Client: What surface does my 78-residue minibinder cover on its target, an FHA domain-containing protein from unclassified Gammaproteobacteria?

Target: MAVLNLLVDDVVVKSFPLEKSGITIGRSPDCDIQIEESSVSSKHSRIEMIPNPIVAALTDIFIEDLGSMNGTWVNDEQTSRQIIQNKDRIRIAFTEFVLVTDVSGNLAKTTVML

Starting binder: MSAEEKKIEKYKKLIKMAKEAFREYAKTLSPKQAKRNLKSVIKVLKEEFEANGIDLEDVEEEFEEMEEDILEELDELE

Structure prediction before any mutation:
Amino acid sequence: MAVLNLLVDDVVVKSFPLEKSGITIGRSPDCDIQIEESSVSSKHSRIEMIPNPIVAALTDIFIEDLGSMNGTWVNDEQTSRQIIQNKDRIRIAFTEFVLVTDVSGNLAKTTVML
Amino acid sequence: MSAEEKKIEKYKKLIKMAKEAFREYAKTLSPKQAKRNLKSVIKVLKEEFEANGIDLEDVEEEFEEMEEDILEELDELE
Repeated sequence: MAVLNLLVDDVVVKSFPLEKSGITIGRSPDCDIQIEESSVSSKHSRIEMIPNPIVAALTDIFIEDLGSMNGTWVNDEQTSRQIIQNKDRIRIAFTEFVLVTDVSGNLAKTTVML
Repeated sequence: MSAEEKKIEKYKKLIKMAKEAFREYAKTLSPKQAKRNLKSVIKVLKEEFEANGIDLEDVEEEFEEMEEDILEELDELE
């Protein structure tokens, strides 16, 4: 299972499960992941989940910019379309996420709630 | 050849087939993206082999050859 984790000051504040292909990201309330920031285009980016042609058990995840004003960025490089993988930092305009695809159930992920 | 040896040879052929298929797929990616995807492909392939009862030591050379050859080819494109 893959999730896109919204970061504020390097802290995950919300998680968006990637449960289908064609997940839209943007300011519009019609987007699957809505970002209510003026710097984000109505339809800003899209995530596609495509079976790998070599190993069907692997799903390749792509992010595609949909002609946004302020860009879609992967690890500080602007992109029109590319593969993204575990721990990649994705920035939609000025809103930052991290992609997590590694399902870990170990206790090392336990955090103290305030 | 024993049934186990025939099974191992079948899986060695699968690695060679995956290598060729990956070369074609890599043409649709940048070299950097292809390198990262190759690592994921090999990881999942190894997991599938283990799930089917293949000892990875029996196919280690084939996996090493696949990864090394493709990485070298991608390095030349950068």

Consultant: It covers a hydrophobic loop bearing the target's Ile54, Val55 and Leu58, and a neighbouring, more polar patch around Asp60, Gln85 and Asp88, mostly through its second helix. All structures and binding effects here come from computation, not measurement.

Client: The first trial changes the binder's Arg36 to Gln and Val41 to Asn. Arg36 hydrogen-bonds to the target's Gln85 and forms a salt bridge with Asp88; Val41 packs against Ile54 and Val55. How does this fare against the reference, meaning the best design so far, here the starting one?

Consultant: Far worse in the prediction, with no reliable placement of the binder. Losing a charge pair and putting a polar amide against hydrophobic residues could each be responsible.

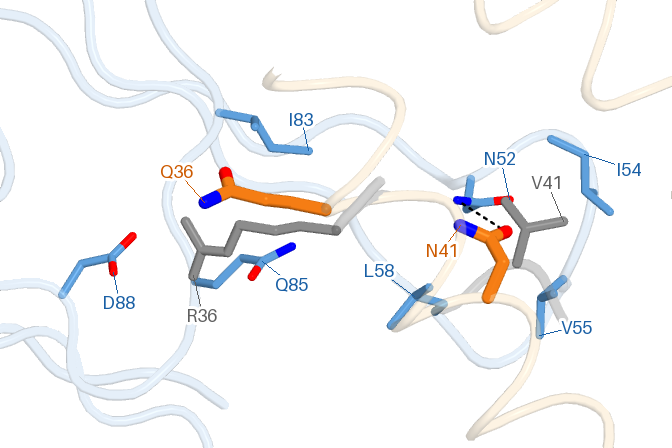
Arg36 to Gln and Val41 to Asn near the target's Ile54, Val55, Gln85 and Asp88, with old side chains gray, new ones orange and target residues blue. Dashes in these pictures mark polar contacts in a single prediction; the text goes by what most predictions agree on, which may be fewer bonds.

Client: Is complex formation favoured or disfavoured by Glu48 to Lys? This second-helix glutamate grazes the target's Val55 and Ala57.

Consultant: Disfavoured, by the prediction. Lysine finds no lasting partner. The charge reversal may matter, but such faint contacts don't explain the loss.

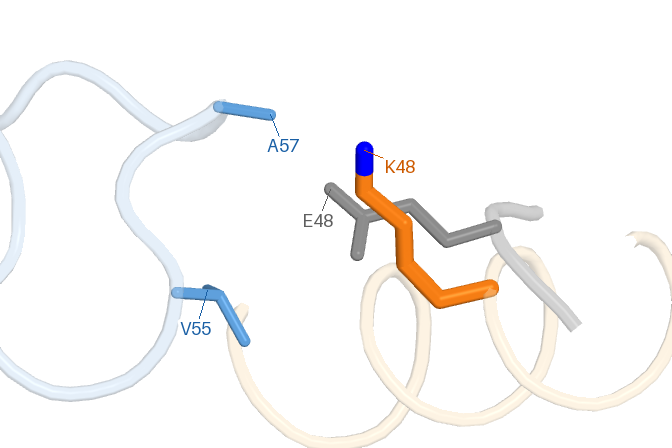
Glu48 to Lys beside the target's Val55 and Ala57.

Client: Summarise the consequence of Lys32 to Ser with Val44 to Phe. Both lie in the second helix, where Lys32 brushes the target's Glu77 and Val44 rests on Val55.

Consultant: Enhanced binding is predicted, and this becomes the reference. Ser32 has no stable contact, while Phe44 reaches the target's Val55, Ala57 and Leu58. The larger ring plausibly buries more hydrophobic surface, though the two changes aren't separated.

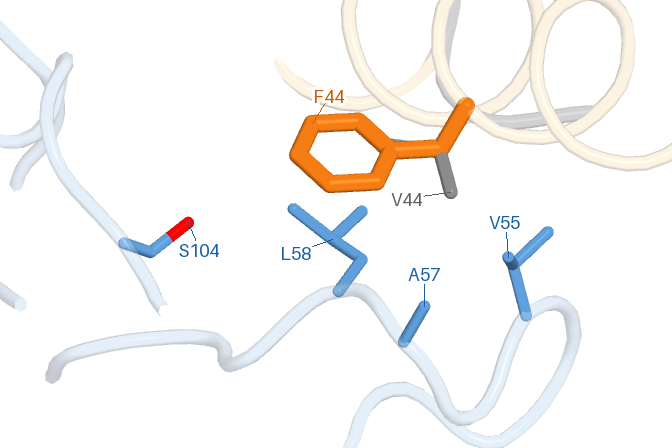
Val44 to Phe among the target's Val55, Ala57, Leu58 and Ser104.

Client: Weaker or stronger: Phe22 to His with Phe44 back to Val? Phe22, in the first helix, lies against the target's Ile54, and Phe44 has those three loop contacts.

Consultant: Much weaker, as modelled. His22 only skims Ile54 and Val44 misses Ala57, although the binder's Gln33 picks up Gln82. Reduced hydrophobic cover at either site could be the cause.

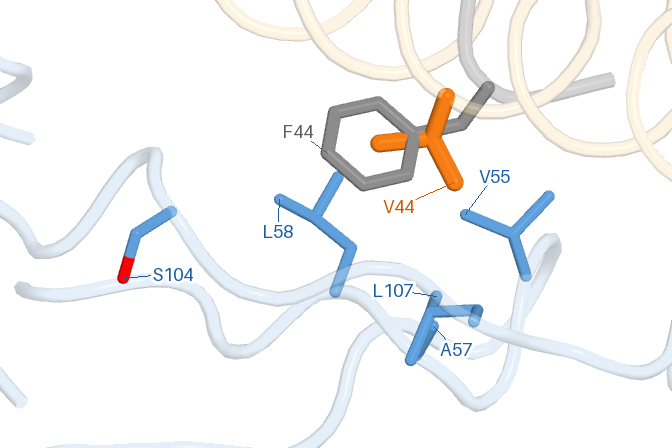
Phe44 to Val near the target's Val55, Ala57 and Leu58.

Client: Do Arg36 to Asn and Leu45 to Val push affinity up or down? Arg36 holds the target's Gln85 and Asp88, and Leu45 sits on Val55.

Consultant: Predicted affinity goes sharply down. Asn36 still touches Gln85 but lacks the hydrogen bonds and salt bridge, and Val45 scarcely reaches Val55. Both replacements seem too short, and asparagine has no charge to offer Asp88.

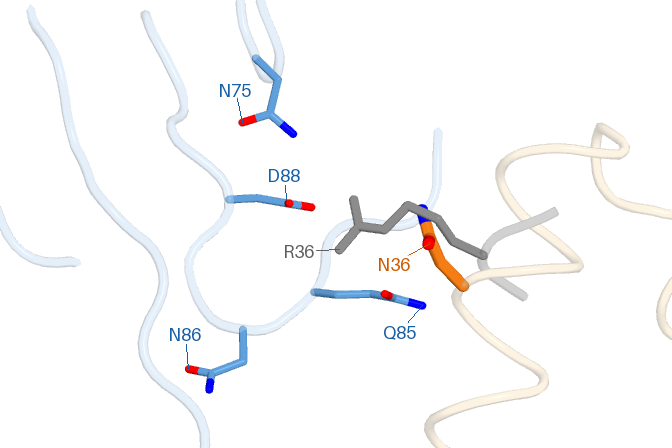
Arg36 to Asn near the target's Gln85, Asn86 and Asp88.

Client: How does Glu47 to Leu fare? This second-helix position has no consistent contact with the target.

Consultant: Better, computationally, so it joins the reference. Leu47 packs against the target's Leu107. As the only change, it earns the credit, probably by extending the hydrophobic interface to another loop.

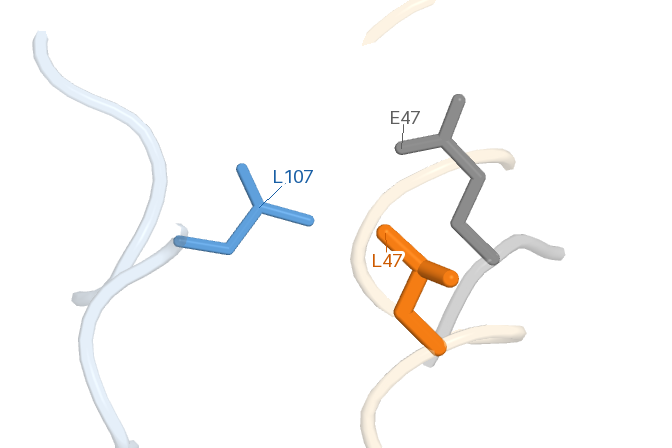
Glu47 to Leu beside the target's Leu107.

Client: Ser40, in the binder's second helix, rests against the target's Leu58. Does Ser40 to Thr favour or disfavour the complex?

Consultant: The prediction strongly disfavours it. Thr40 keeps Leu58 and hydrogen-bonds to Gln85, and other packing appears. However, the binder's Arg36 loses its hydrogen bond to the target's Asn86 backbone, and the binder's Asn37 loses one to Asn52. Threonine's branch next to the backbone may nudge the helix out of position.

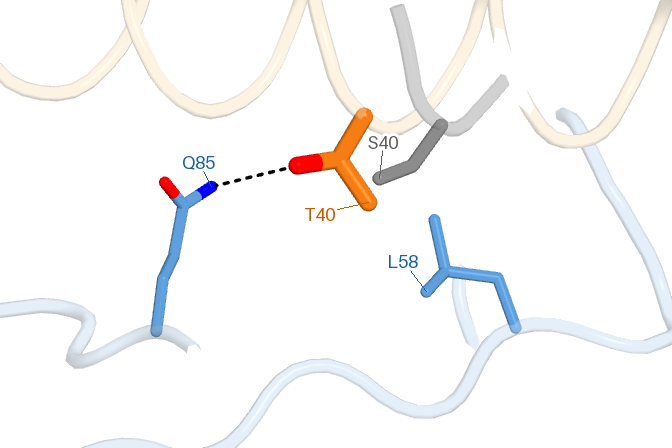
Ser40 to Thr near the target's Leu58 and Gln85.

Client: What follows for binding from Lys10 to Glu with Gln33 to Asn? Lys10, in the first helix, has no regular target partner; Gln33, early in the second, leans on the target's Ile83.

Consultant: Reduced binding is expected. Glu10 makes no lasting contact either. Asn33 touches Gln82 and Ile83, but Arg36 loses its bond to Asn86. The shorter amide may shift this end of the helix, though a charge effect from Glu10 remains possible.

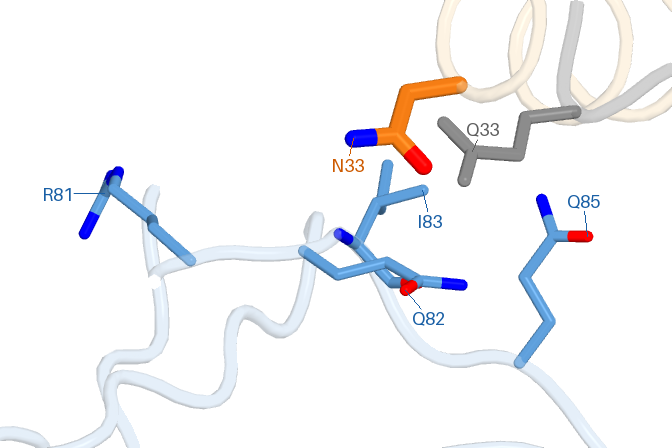
Gln33 to Asn beside the target's Gln82, Ile83 and Gln85.

Client: Weaker or stronger: Gln33 to Asn with Glu48 to Gln? In this reference they contact the target's Ile83 and Thr110, respectively.

Consultant: Weaker, in the model. Asn33 hydrogen-bonds to the backbone of Ile83, and Gln48 to that of Thr110, yet the Arg36 bond to Asn86 disappears. The new bonds apparently don't make up for what is disturbed.

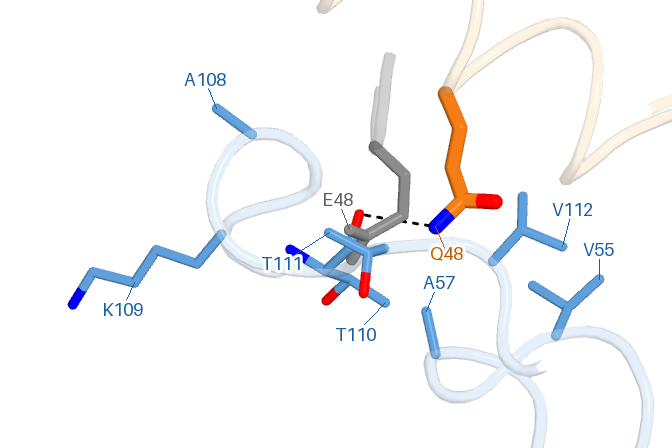
Glu48 to Gln near the target's Val55, Ala57 and Thr110.

Client: Which way does affinity move with Ser40 to Asp and Glu48 to Gln? The old residues touch the target's Leu58 and Thr110, respectively.

Consultant: Steeply down, by the calculation. Asp40 stays on Leu58, while Gln48 moves to Val112. Removing the negative charge at binder position 48 may contribute, but these contacts don't account for so large a drop.

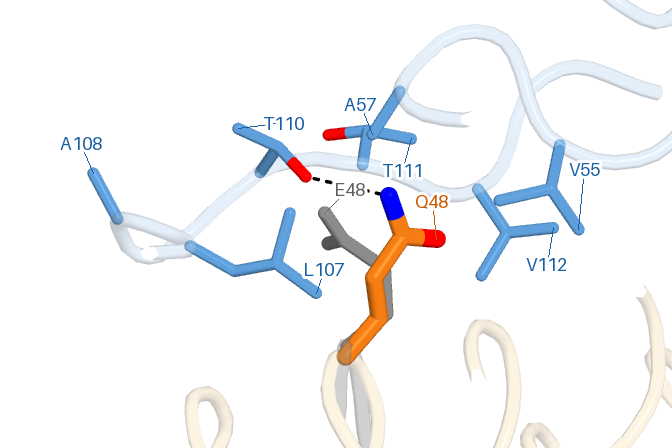
Glu48 to Gln near the target's Thr110 and Val112.

Client: How does Ala21 to Gly with Gln33 to Asn compare? Ala21, in the first helix, lightly touches the target's Ile54 and Leu114; Gln33 lies on Ile83.

Consultant: It is predicted to fare far worse. Gly21 keeps only a faint touch on Ile54, and Asn33 contacts Gln82 and Ile83. Glycine can loosen a helix, but Asn33 recurs in weaker designs, so the cause stays open.

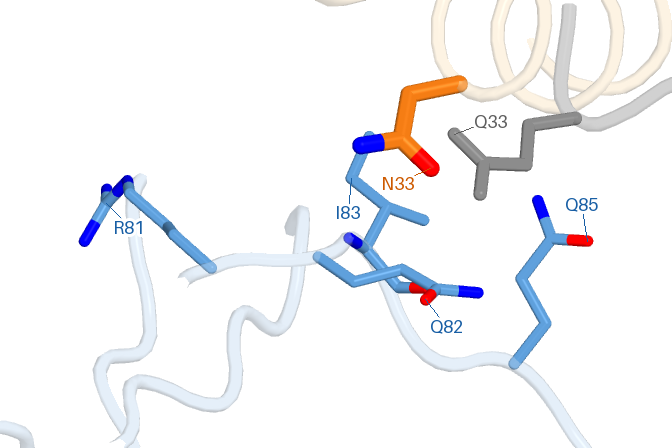
Gln33 to Asn near the target's Arg81, Gln82 and Ile83.

Client: Is the complex favoured by Ala18 to Gly with Gln33 to Met? Ala18, also in the first helix, grazes the target's Ile54 and Leu114, while Gln33 meets Ile83.

Consultant: It is computed to be disfavoured. Gly18 just brushes Ile54. Met33 spreads over Phe62, Gln82 and Ile83, but Arg36 trades its backbone partner Asn86 for Ile83. That rearrangement, or a looser first helix, may outweigh the added packing.

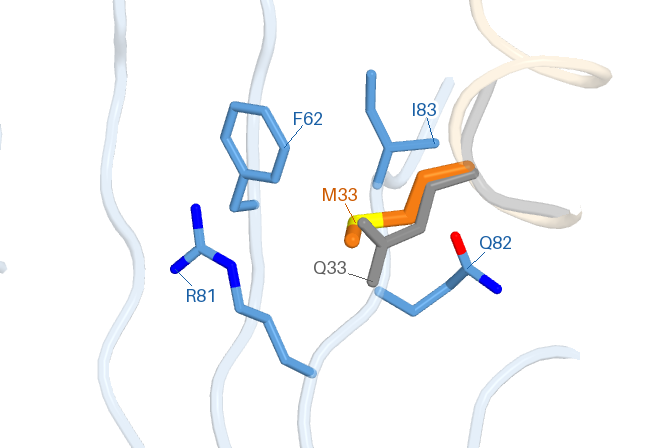
Gln33 to Met near the target's Phe62, Gln82 and Ile83, with the old binder laid onto the new pose.

Client: Sum up the effect of Ala21 to Gly with Ser40 to Asp. Ala21 skims the target's Ile54 and Leu114, and Ser40 sits against Leu58.

Consultant: Enhanced binding is predicted, making this the reference. Gly21 still grazes Ile54, and Asp40 keeps Leu58. The binder's Gln33 gains a backbone hydrogen bond with Gln85, while its Tyr25 leaves Ile54. A subtle repositioning may help, but the contacts offer no clear explanation. Both changes appear earlier in much weaker pairs, so a pair's result can't simply be assigned to each member.

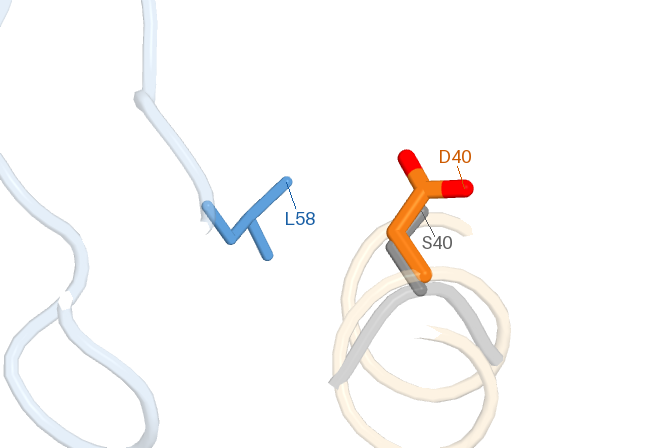
Ser40 to Asp beside the target's Leu58.

Client: Weaker or stronger: Gln33 to Asn with Phe44 to Val? Gln33 now engages the target's Ile83 and Gln85. Phe44 covers Val55, Ala57, Leu58, Val103, Ser104 and Gly105.

Consultant: Far weaker, as predicted. Val44 retains only Val55 and Leu58, presumably being too small to span both loops. Asn33 hydrogen-bonds to the Ile83 backbone instead of Gln85, and Arg36 lets go of Asn86, so either change could be costly.

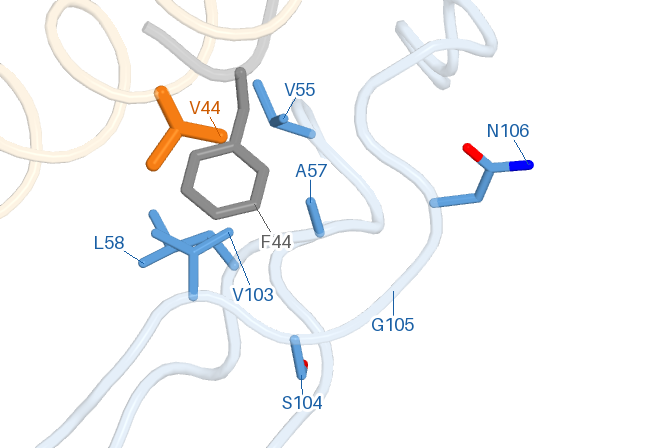
Phe44 to Val between the target's Val55 to Leu58 and Val103 to Asn106 stretches.

Client: Does affinity rise or fall with Gln33 to Asn and Lys43 to Glu? Gln33 has those same partners, and Lys43, in the second helix, just reaches the target's Val103.

Consultant: Modelled affinity falls a long way. Glu43 remains marginal, whereas Asn33 touches Gln82 and Ile83 without the bond to Gln85. Arg36 moves its backbone bonding from Asn86 to Ile83 and Gln85. I suspect position 33, without excluding the charge reversal.

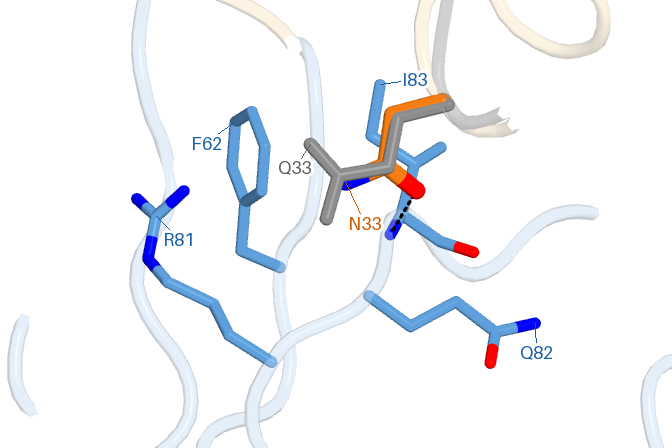
Gln33 to Asn near the target's Phe62, Gln82 and Ile83, with the old binder laid onto the new pose.

Client: How does Gln33 to Asn fare alone, starting from those contacts with the target's Ile83 and Gln85?

Consultant: Far worse, in the prediction. Asn33 keeps only Ile83, and Arg36 again loses Asn86, despite added contacts nearby. Here, removing one methylene is enough for a large loss, probably by altering how the helix sits. That makes it hard to blame the changes paired with it earlier.

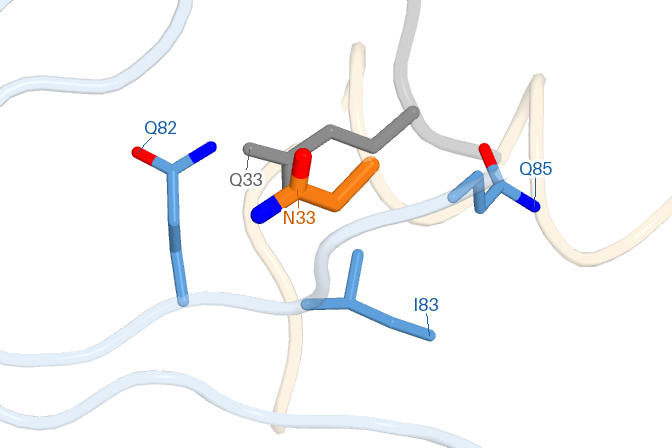
Gln33 to Asn alongside the target's Gln82, Ile83 and Gln85.

Client: Is complex formation favoured or disfavoured by Glu76 to Ala, in the third helix and without a steady target partner?

Consultant: Neither; predicted binding is about the same, and the reference stays. Ala76 also makes no lasting contact, as suits a position away from the interface.

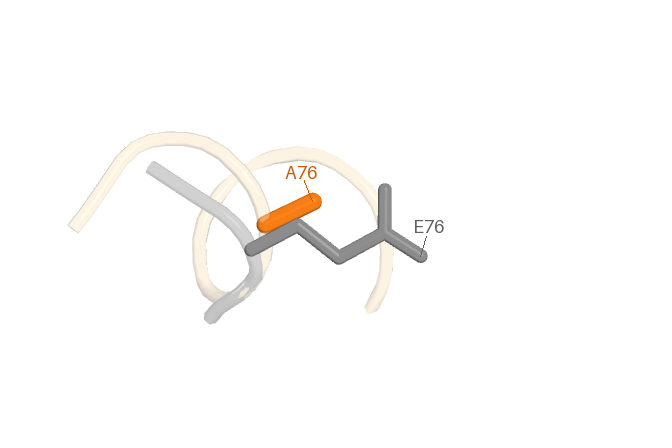
Glu76 to Ala, with no target residue close enough to be drawn.

Client: Which design comes out best overall?

Consultant: The one carrying Ala21 to Gly, Lys32 to Ser, Ser40 to Asp, Val44 to Phe and Glu47 to Leu. It is predicted to bind far better than the start, with a confidently modelled interface.

Its sequence: MSAEEKKIEKYKKLIKMAKEGFREYAKTLSPSQAKRNLKDVIKFLKLEFEANGIDLEDVEEEFEEMEEDILEELDELE

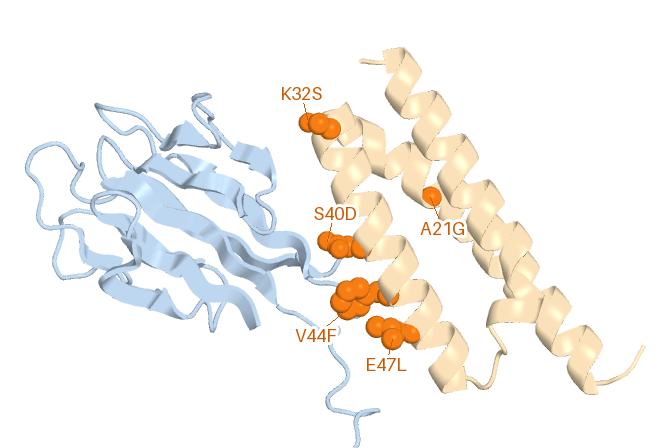
The whole final complex, with the target pale blue, the binder pale orange and side chains that differ from the start as orange spheres.

Client: What does this target want from a binder?

Consultant: The predictions favour hydrophobic cover for its loops: the binder's Phe22 and Val41 at Ile54, Val41 and Leu45 at Val55, a large ring at position 44 reaching from Leu58 to Val103, and Leu47 on Leu107. Of these, only Leu47 is tested alone.

On the polar side, they favour a long, positive Arg36 engaging the target's Gln85, Asn86 and Asp88, with Gln33 beside Ile83. The binder's Tyr25 and Asn37, never varied, hydrogen-bond to Asp60. Position 40 suits serine, or aspartate together with Gly21.

They argue against Asn33, Thr40 and Lys48, and, less directly, against smaller or more polar residues on the hydrophobic face. Added contacts are no guarantee: every variant that loses the bond from Arg36 to the target's Asn86 is predicted to bind more weakly.